Interviewer: Let's start with the surface the binder covers. The target is the N-terminal domain of a carbohydrate kinase of the FGGY family, from Diptera, and the binder is a 77-residue minibinder.
Target sequence: MQSANETYLGLDLSTQKLKAVLLNANLENVAHAEVKFDSDLPEFRTTGGVNAGTAKNEYYVQPVMWIKALDMVLDRIVVQGADLSTVVALSGSAQQHGSLYWS
Starting binder, the first parent sequence: VRARLRDDDDDRVHFTVILDDGGFKIYLYNEDGDDVEVIDSDGVRVSGDDVDDDDFDFVLFFAFYLVEKLFERKRRQ

Structure prediction before any mutation:
Amino acid sequence: MQSANETYLGLDLSTQKLKAVLLNANLENVAHAEVKFDSDLPEFRTTGGVNAGTAKNEYYVQPVMWIKALDMVLDRIVVQGADLSTVVALSGSAQQHGSLYWS
Amino acid sequence: VRARLRDDDDDRVHFTVILDDGGFKIYLYNEDGDDVEVIDSDGVRVSGDDVDDDDFDFVLFFAFYLVEKLFERKRRQ
């Protein structure tokens, strides 16, 4: 039997931030949060969510920053009193970024 | 490990994850929404065209990590 307490998680990973929203079965917003890379994760020393490369117009991101942002945004939702254990589906979108490479 | 960003970063990749009793399925879509790649809890692709696009590799990693974190929270409650 489908429970009315099932929830759905939405995620949006952009250049400058990660946003999350938790929706109930009626698609109503029960919680939301965001993590801004420059201000919330200053240890990565980004500007506009990226690090400048050595050449002009060359930028990069450390993927571990995105992982830490995910941990933080989910914790921010839980701190609002939300329950992530009821999530039965999630969807999201992310910016396409170029290639990964060793540095 | 670094991800080099393109000047044009408006392109987006979409994903959907369905969670069930101890398992999951991940669906990946390009920006047109035409291609679907399905990966289950065993990591086996179950449909879709051959896609060797590096953009999907990154989104897939993000989706796997997200699934792991959600299952971890379900176990802790």
What does that surface offer?

Designer: Strands, a helix and a loop. The target's strand residues Tyr59 to Val61 and Leu90 to Ala94 offer backbone for the binder's two strands to pair with. Its helix shows apolar Trp66, Ile67 and Leu70 beside acidic Asp71 and Asp75, and the binder's helix lies there. The loop from Gln96 to Leu100 runs along the rim. Structures and verdicts on binding alike are computed, not measured, so real binding is unknown. Edits join the parent sequence only when they are predicted to improve it.

Interviewer: Round one is Arg2Gln + Arg6Lys. On the binder's first strand, Arg2 lies against the target's Tyr60 and Tyr101 and shares a backbone hydrogen bond with Tyr101. Arg6, in the next loop, just grazes Gly98. Does the variant lose affinity?

Designer: No, affinity is predicted to be preserved, and the parent sequence stays. Gln2 keeps Tyr60 and the backbone bond but not the packing on Tyr101. Lys6 grazes His97. Probably little changes because the backbone bond survives and Lys6 keeps its charge.

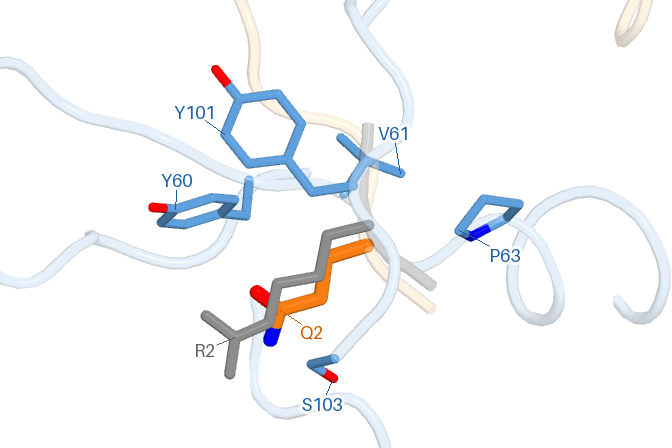
Arg2Gln, near the target's Tyr60, Val61, Pro63, Tyr101 and Ser103, with the old side chain gray, the new one orange and target residues blue. Each close-up shows one of several predicted models, with close polar atoms joined by dashes; some don't hold up in repeat predictions, and the text doesn't count them.

Interviewer: Next, Leu5His + Lys74Gln. Leu5 packs against the target's Val50, Tyr59 and Val61 and pairs with Tyr59 through its backbone. Lys74, late in the binder's helix, touches Ser85 and hydrogen-bonds to the backbone of Ser85 and Val87. Stronger binder, weaker binder or no change?

Designer: No change, by prediction, so neither edit is kept. His5 trades Val61 for Thr15 and His97 and keeps the backbone pairing. Gln74 holds Ser85 but drops Val87. Both new side chains can still make polar contacts, which may be why the swap is tolerated.

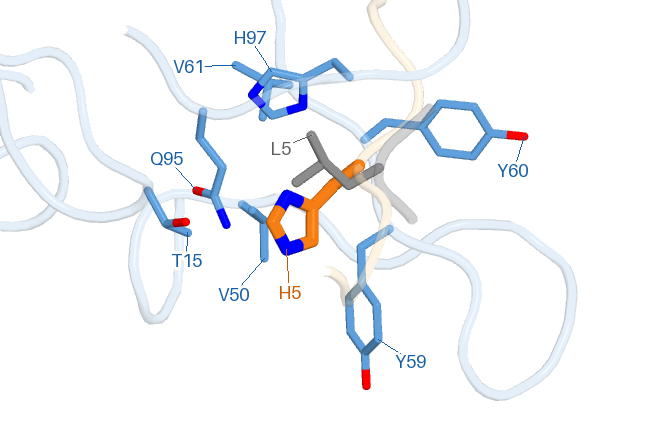
Leu5His, near the target's Thr15, Val50, Tyr59, Tyr60, Val61, Gln95 and His97.

Interviewer: Now Asp54Pro + Tyr65Gln. Asp54, near the start of the helix, grazes the target's Ser99. Tyr65, farther along, packs on Ile67, Leu70 and Asp71 and hydrogen-bonds to Asp71. Can I order this without worrying about losing binding?

Designer: Yes, binding should improve, and by a large margin in the predictions. Both edits enter the parent sequence. Yet Pro54 has no steady target contact, and Gln65 only skims Ile67 and Leu70. Elsewhere, Phe15 gains Ser91, Leu19 gains Leu90 and Phe62 gains Leu13, while Arg2 and Asp11 each lose a backbone bond. The contacts don't explain so large a gain, and the edits aren't separated.

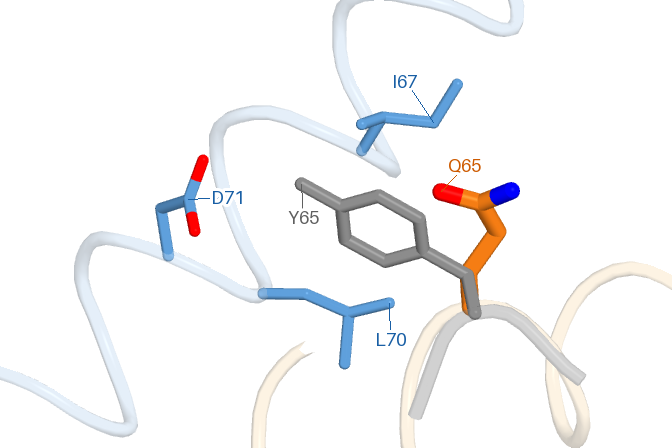
Tyr65Gln, near the target's Ile67, Leu70 and Asp71.

Interviewer: Arg12Tyr + Val17Ile, both on the second strand. Arg12 forms a salt bridge with the target's Asp12, hydrogen-bonds to Ser93 and Gln95, and packs on Gln95. Val17 packs on Leu90 and pairs with its backbone. Could this give a tighter hold?

Designer: No, the predicted hold stays similar, and the parent sequence is unchanged. Tyr12 rests on Ala94 and Gln95 without the salt bridge or hydrogen bonds. Ile17 repeats what Val17 did. Arg12's polar contacts may be worth little here.

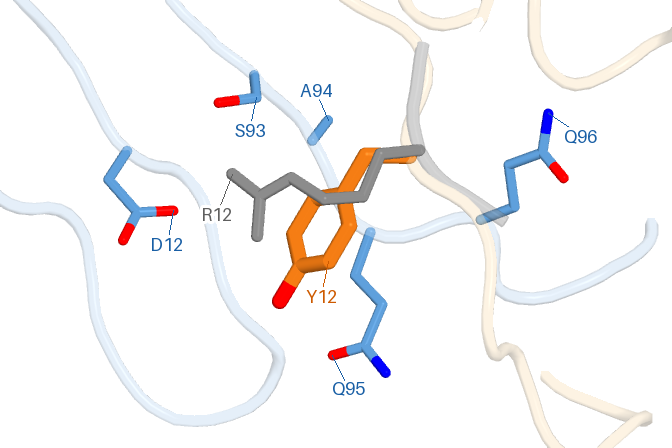
Arg12Tyr, near the target's Asp12, Ser93, Ala94, Gln95 and Gln96.

Interviewer: Ala3Val + Arg4Tyr. Ala3 pairs with the target's Val61 through its backbone and touches Trp66 and Leu100. Arg4 packs on Glu58, Tyr60 and Tyr101, with a salt bridge to Glu58 and a backbone bond to Tyr101. True or false: this boosts affinity?

Designer: False; affinity stays level in the predictions, so the pair is dropped. Val3 adds Pro63 and Trp102. Tyr4 keeps its neighbors and adds Ser103, but gives up the salt bridge. The extra packing may offset the lost charge pair.

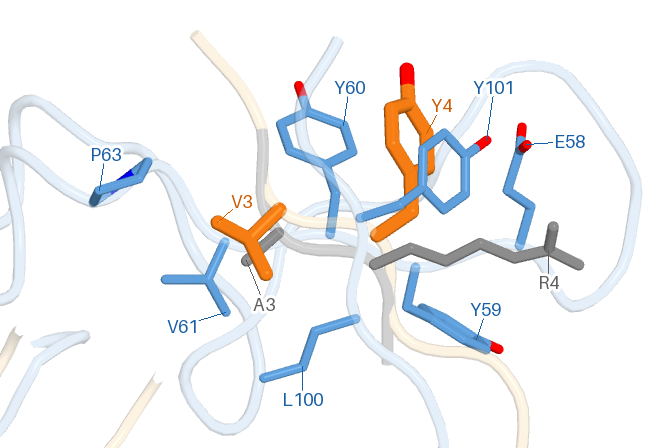
Ala3Val and Arg4Tyr, near the target's Glu58, Tyr59, Tyr60, Val61, Pro63, Leu100 and Tyr101.

Interviewer: Arg12His + Phe62Asn. Arg12 still has its salt bridge to the target's Asp12 and its bonds to Ser93 and Gln95. Phe62, mid-helix, packs on Leu13 and Leu70. Where does this land relative to the parent sequence?

Designer: Far below it, by prediction, so both edits are rejected. The model can't place either new residue reliably, so there are no new contacts to read. Polar Asn probably suits the apolar spot by Leu13 and Leu70 poorly, but the pair doesn't isolate that.

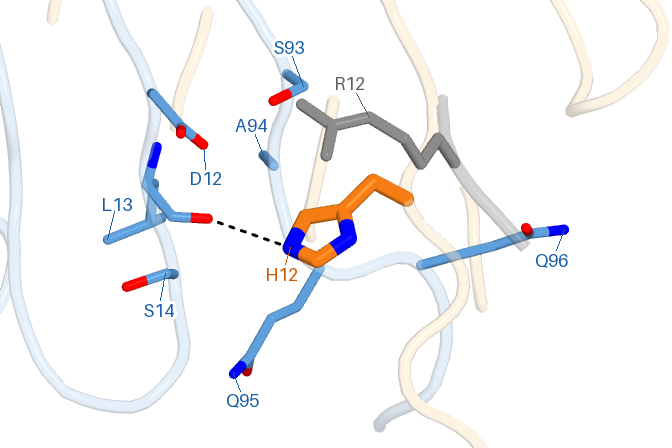
Arg12His, near the target's Asp12, Leu13, Ser14, Ser93, Ala94, Gln95 and Gln96.

Interviewer: Leu19Trp + Lys74Glu. Leu19, on the second strand, packs on the target's Val87, Val88 and Leu90 and pairs with Val88's backbone. Lys74 touches Leu84 and Ser85 and hydrogen-bonds to Val87's backbone. Does the variant lose affinity?

Designer: Yes, a plain loss is predicted, and the parent sequence stands. Trp19 keeps only Leu90 and loses the backbone pairing. Glu74 keeps only Ser85. Trp may be too bulky for this strand position, though the charge reversal at 74 could share the blame.

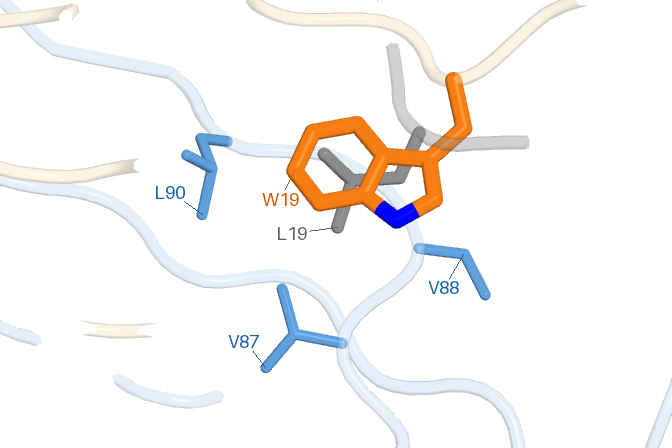
Leu19Trp, near the target's Val87, Val88 and Leu90.

Interviewer: Asp7Leu + Phe61Trp. Asp7, in the loop after the first strand, brushes the target's His97 and Gly98. Phe61, on the helix, packs on Ile67. Which bin: stronger, weaker or no change?

Designer: Stronger binder, a plain predicted gain, and both edits carry forward. Leu7 now packs on Tyr59. Trp61 keeps Ile67 and reaches Pro63 and Trp66. A larger aromatic among apolar neighbors is a likely contributor, but Leu7 arrives with it, so the credit stays shared.

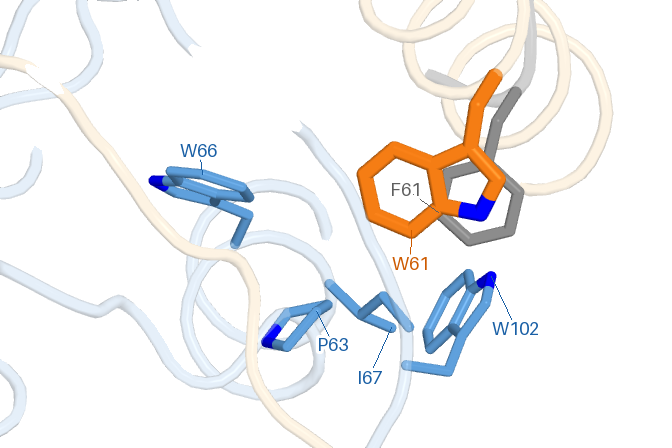
Phe61Trp, near the target's Pro63, Trp66, Ile67 and Trp102.

Interviewer: Arg4Tyr returns, this time as Arg4Tyr + Asp9Asn. Arg4 packs on the target's Glu58, Tyr60 and Tyr101, with a salt bridge to Glu58 and a backbone bond to Ser99. Asp9, in the loop, grazes Gln95. Can I order it without fear of losing binding?

Designer: Yes, binding should improve, a plain gain in the predictions, and both edits join the parent sequence. Tyr4 keeps all three neighbors, loses the salt bridge, and pairs with Tyr101's backbone instead. Asn9 packs on His97 and bonds to it through its own backbone. Leu5 loses its packing on Tyr59, Val61 and Trp66. An aromatic suits the two tyrosines, but Tyr4 was only level beside Val3, so Asn9 may matter too.

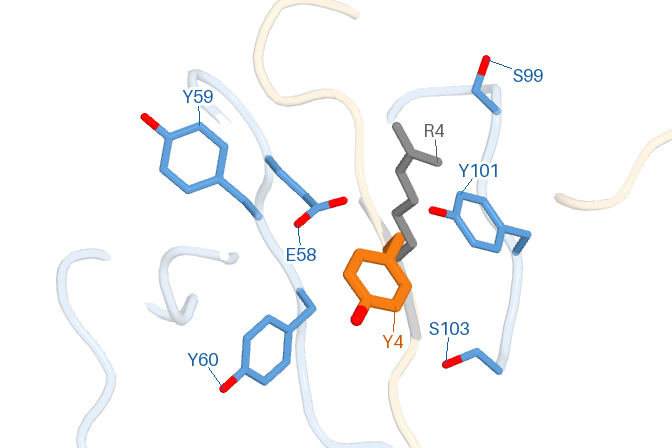
Arg4Tyr, near the target's Glu58, Tyr59, Tyr60, Ser99, Tyr101 and Ser103.

Interviewer: Ala3Val + Leu66Ala. Ala3 pairs with the target's Val61 and touches Trp66 and Trp102. Leu66, on the helix, packs on Leu11, Leu70, Leu74 and Leu90. A tighter hold?

Designer: No, the hold is predicted to stay similar, and the edits are set aside. Val3 adds Pro63, while Ala66 keeps only Leu70. Such a loss of apolar contact would suggest weaker binding, so the contacts don't fully explain the tie.

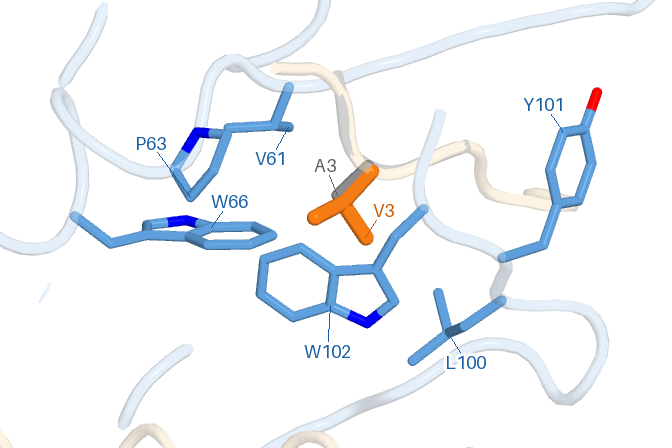
Ala3Val, near the target's Val61, Pro63, Trp66, Leu100, Tyr101 and Trp102.

Interviewer: Leu19Glu + Phe62Pro. Leu19 packs on the target's Val88 and Leu90 and pairs with Val88's backbone. Phe62 sits on Leu13 and Leu70. True or false: affinity goes up?

Designer: False; affinity goes down, and by a lot in the predictions. The parent sequence stays. Neither new residue gets a trustworthy position in the model. A charge beside Val88 and Leu90 and a proline inside a helix are both plausible culprits, and this round can't separate them.

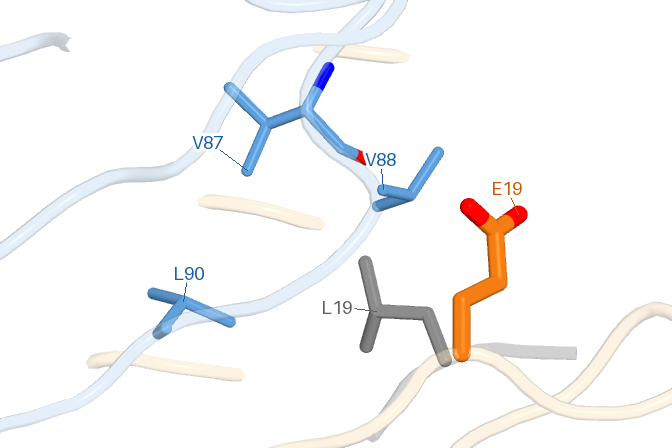
Leu19Glu, near the target's Val87, Val88 and Leu90.

Interviewer: Asp11Glu + Asp55Ala. Asp11, in the loop, skims the target from Ala94 to His97. Asp55, early in the helix, packs on Gln96 and Gly98 and hydrogen-bonds to Gly98's backbone. Above, below or on par?

Designer: On par, by prediction, so nothing is carried forward. Glu11 skims the same stretch plus Gly98, and Ala55 has no lasting contact. Asp55's hydrogen bond may therefore add little.

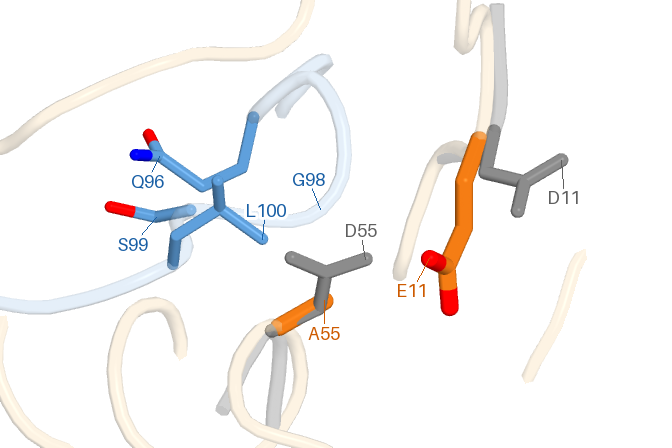
Asp11Glu and Asp55Ala, near the target's Gln96, Gly98, Ser99 and Leu100.

Interviewer: Arg6Asp + Val13Ile. Arg6 grazes the target's His97 and Gly98. Val13, on the second strand, pairs with Ala94's backbone. Is affinity lost?

Designer: No, affinity is predicted to be preserved, with no change to the parent sequence. Asp6 gains a backbone bond with His97, and Ile13 keeps the pairing with Ala94. Arg6's side chain had little contact to lose, and Ile is apolar like Val.

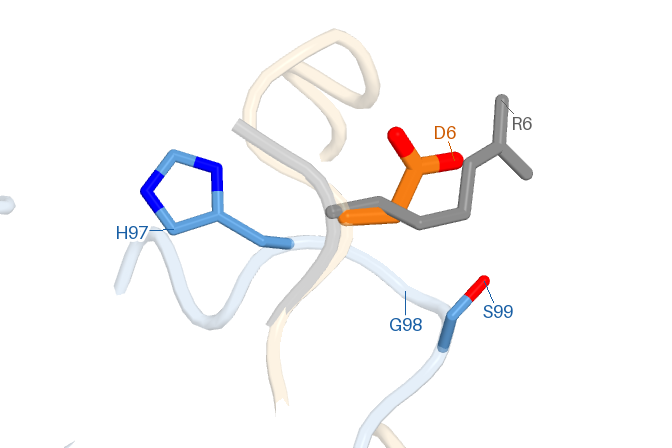
Arg6Asp, near the target's His97, Gly98 and Ser99.

Interviewer: Asp10Ser + Lys69Val. Asp10, in the loop, hydrogen-bonds to the target's Gln95. Lys69, on the helix, packs on Ile67, Leu70 and Asp71 and forms a salt bridge with Asp71. Sort it, please.

Designer: Weaker binder, by a large predicted margin, so both edits are refused. Ser10 only grazes Gln95. Val69 touches Asp71 alone, without the salt bridge. Losing a positive charge beside an acid is the likelier cost, since Asp10's bond also vanished in the level round with Ala55.

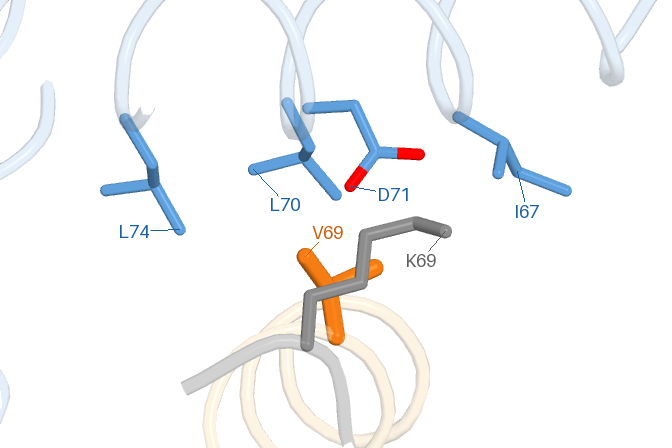
Lys69Val, near the target's Ile67, Leu70, Asp71 and Leu74.

Interviewer: Arg12Ser + Leu70Tyr. Arg12 has its salt bridge to the target's Asp12, hydrogen bonds to Ser93, and packing on Ser93, Ala94 and Gln95. The binder's own Leu70 packs on Leu84, Val87 and Leu90. Safe to order?

Designer: Yes, binding should hold steady, though without a gain, so the parent sequence remains. Ser12 keeps only Gln95. Tyr70 keeps all three neighbors and hydrogen-bonds to Leu84's backbone. Tyr's large ring can still cover apolar residues, and Arg12 again looks replaceable.

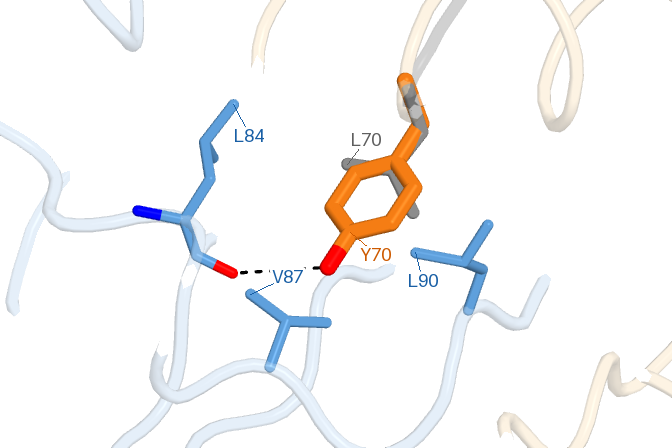
Leu70Tyr, near the target's Leu84, Val87 and Leu90.

Interviewer: Ala3Val + Phe58Thr. Ala3 again pairs with the target's Val61 and touches Trp66 and Trp102. Phe58, on the helix, packs on Leu13, Trp66, Gln96 and Trp102. Could the hold tighten?

Designer: No, it is predicted to stay similar, and the pair is left out. Val3 gains Pro63 but loses Trp66. Thr58 keeps both tryptophans and hydrogen-bonds to Ser99 and Trp102. Those polar bonds may repay the lost aromatic packing.

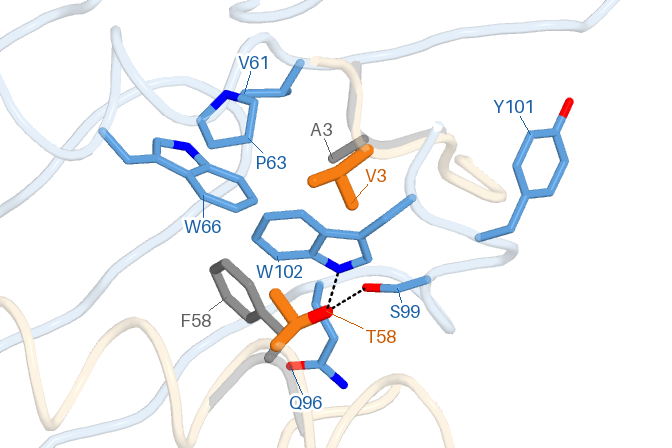
Ala3Val and Phe58Thr, near the target's Val61, Pro63, Trp66, Gln96, Ser99, Tyr101 and Trp102.

Interviewer: Phe15Tyr + Arg73Lys. Phe15, on the second strand, packs on the target's Ser91 and Gly92 and pairs with Gly92. Arg73, late in the helix, forms salt bridges with Asp71 and Asp75, hydrogen-bonds to Asp71's backbone, and packs on Leu74 and Leu84. True or false: a boost?

Designer: False; a plain drop in affinity is predicted, and the parent sequence holds. Tyr15 repeats Phe15's contacts. Lys73 keeps both salt bridges but loses the bond to Asp71's backbone. That lost bond may contribute, though the edits aren't separated.

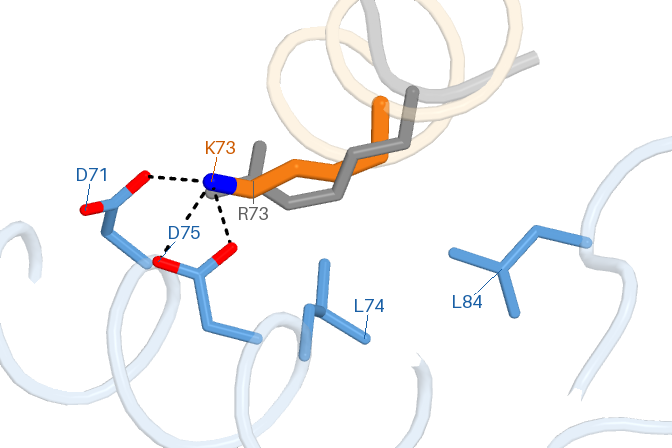
Arg73Lys, near the target's Asp71, Leu74, Asp75 and Leu84.

Interviewer: Arg2Gln + His14Tyr. Arg2 now packs on and hydrogen-bonds to the target's Tyr60 and shares a backbone bond with Ser103. His14, on the second strand, packs on Ser93. Where does it land?

Designer: Below the parent sequence, a plain predicted loss, so neither edit is kept. Gln2 only packs on Tyr60, while Tyr14 still packs on Ser93. Losing both of Arg2's hydrogen bonds is a likely factor; in round one, Gln2 kept its backbone bond and the result was level.

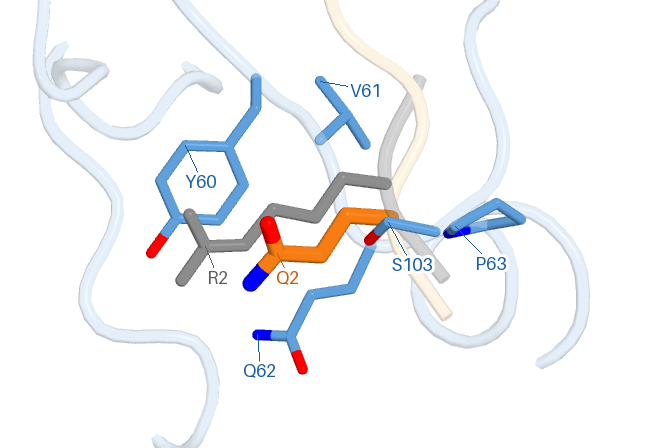
Arg2Gln, near the target's Tyr60, Val61, Gln62, Pro63 and Ser103.

Interviewer: So which design finishes on top?

Designer: The parent sequence as it now stands, with Arg4Tyr, Asp7Leu, Asp9Asn, Asp54Pro, Phe61Trp and Tyr65Gln. It is predicted to bind far better than the start.
Final binder: VRAYLRLDNDDRVHFTVILDDGGFKIYLYNEDGDDVEVIDSDGVRVSGDDVDDPDFDFVLWFAFQLVEKLFERKRRQ

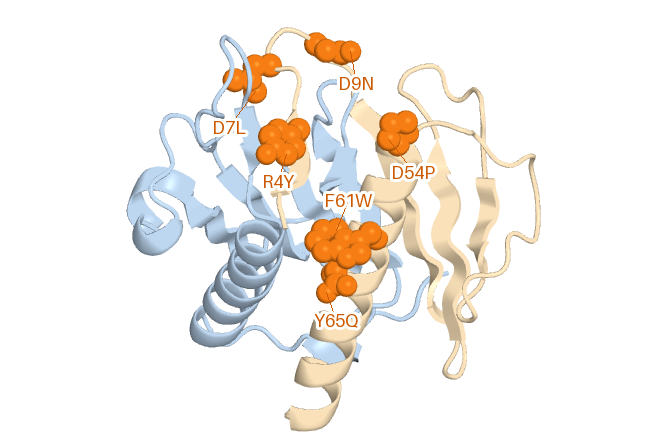
The whole final complex, target pale blue and binder pale orange, with the side chains that differ from the start as orange spheres.

Interviewer: What does this target want from a binder?

Designer: The predictions favor two strands that pair with the target's backbone, at Tyr59 and Val61 on one side and from Val88 to Ala94 on the other. Leu19 looks best left as a medium-sized apolar residue, since Trp and Glu both sat in losing pairs. Val at 3 and Ile at 13 or 17 are tolerated but bring no gain.

On the helix, position 62 wants an apolar side chain against Leu13 and Leu70; Asn and Pro both came with steep losses. Trp61 suits Pro63 and Ile67, and Tyr4 suits Tyr60 and Tyr101, though each gained alongside another edit. Positions 58, 66 and 70 are more forgiving.

Near Asp71 and Asp75, the predictions favor basic residues: Lys at 69 and Arg at 73. Lys74 tolerates Gln, but Glu came with a loss. Arg2 is worth keeping, while Arg12 can become Tyr or Ser at little predicted cost.

What to avoid is polar or charged groups facing the apolar patches, proline in mid-helix, and giving up positive charge beside the acids. The largest gain, Pro54 with Gln65, remains unexplained by contacts, so it is a result to note rather than a rule.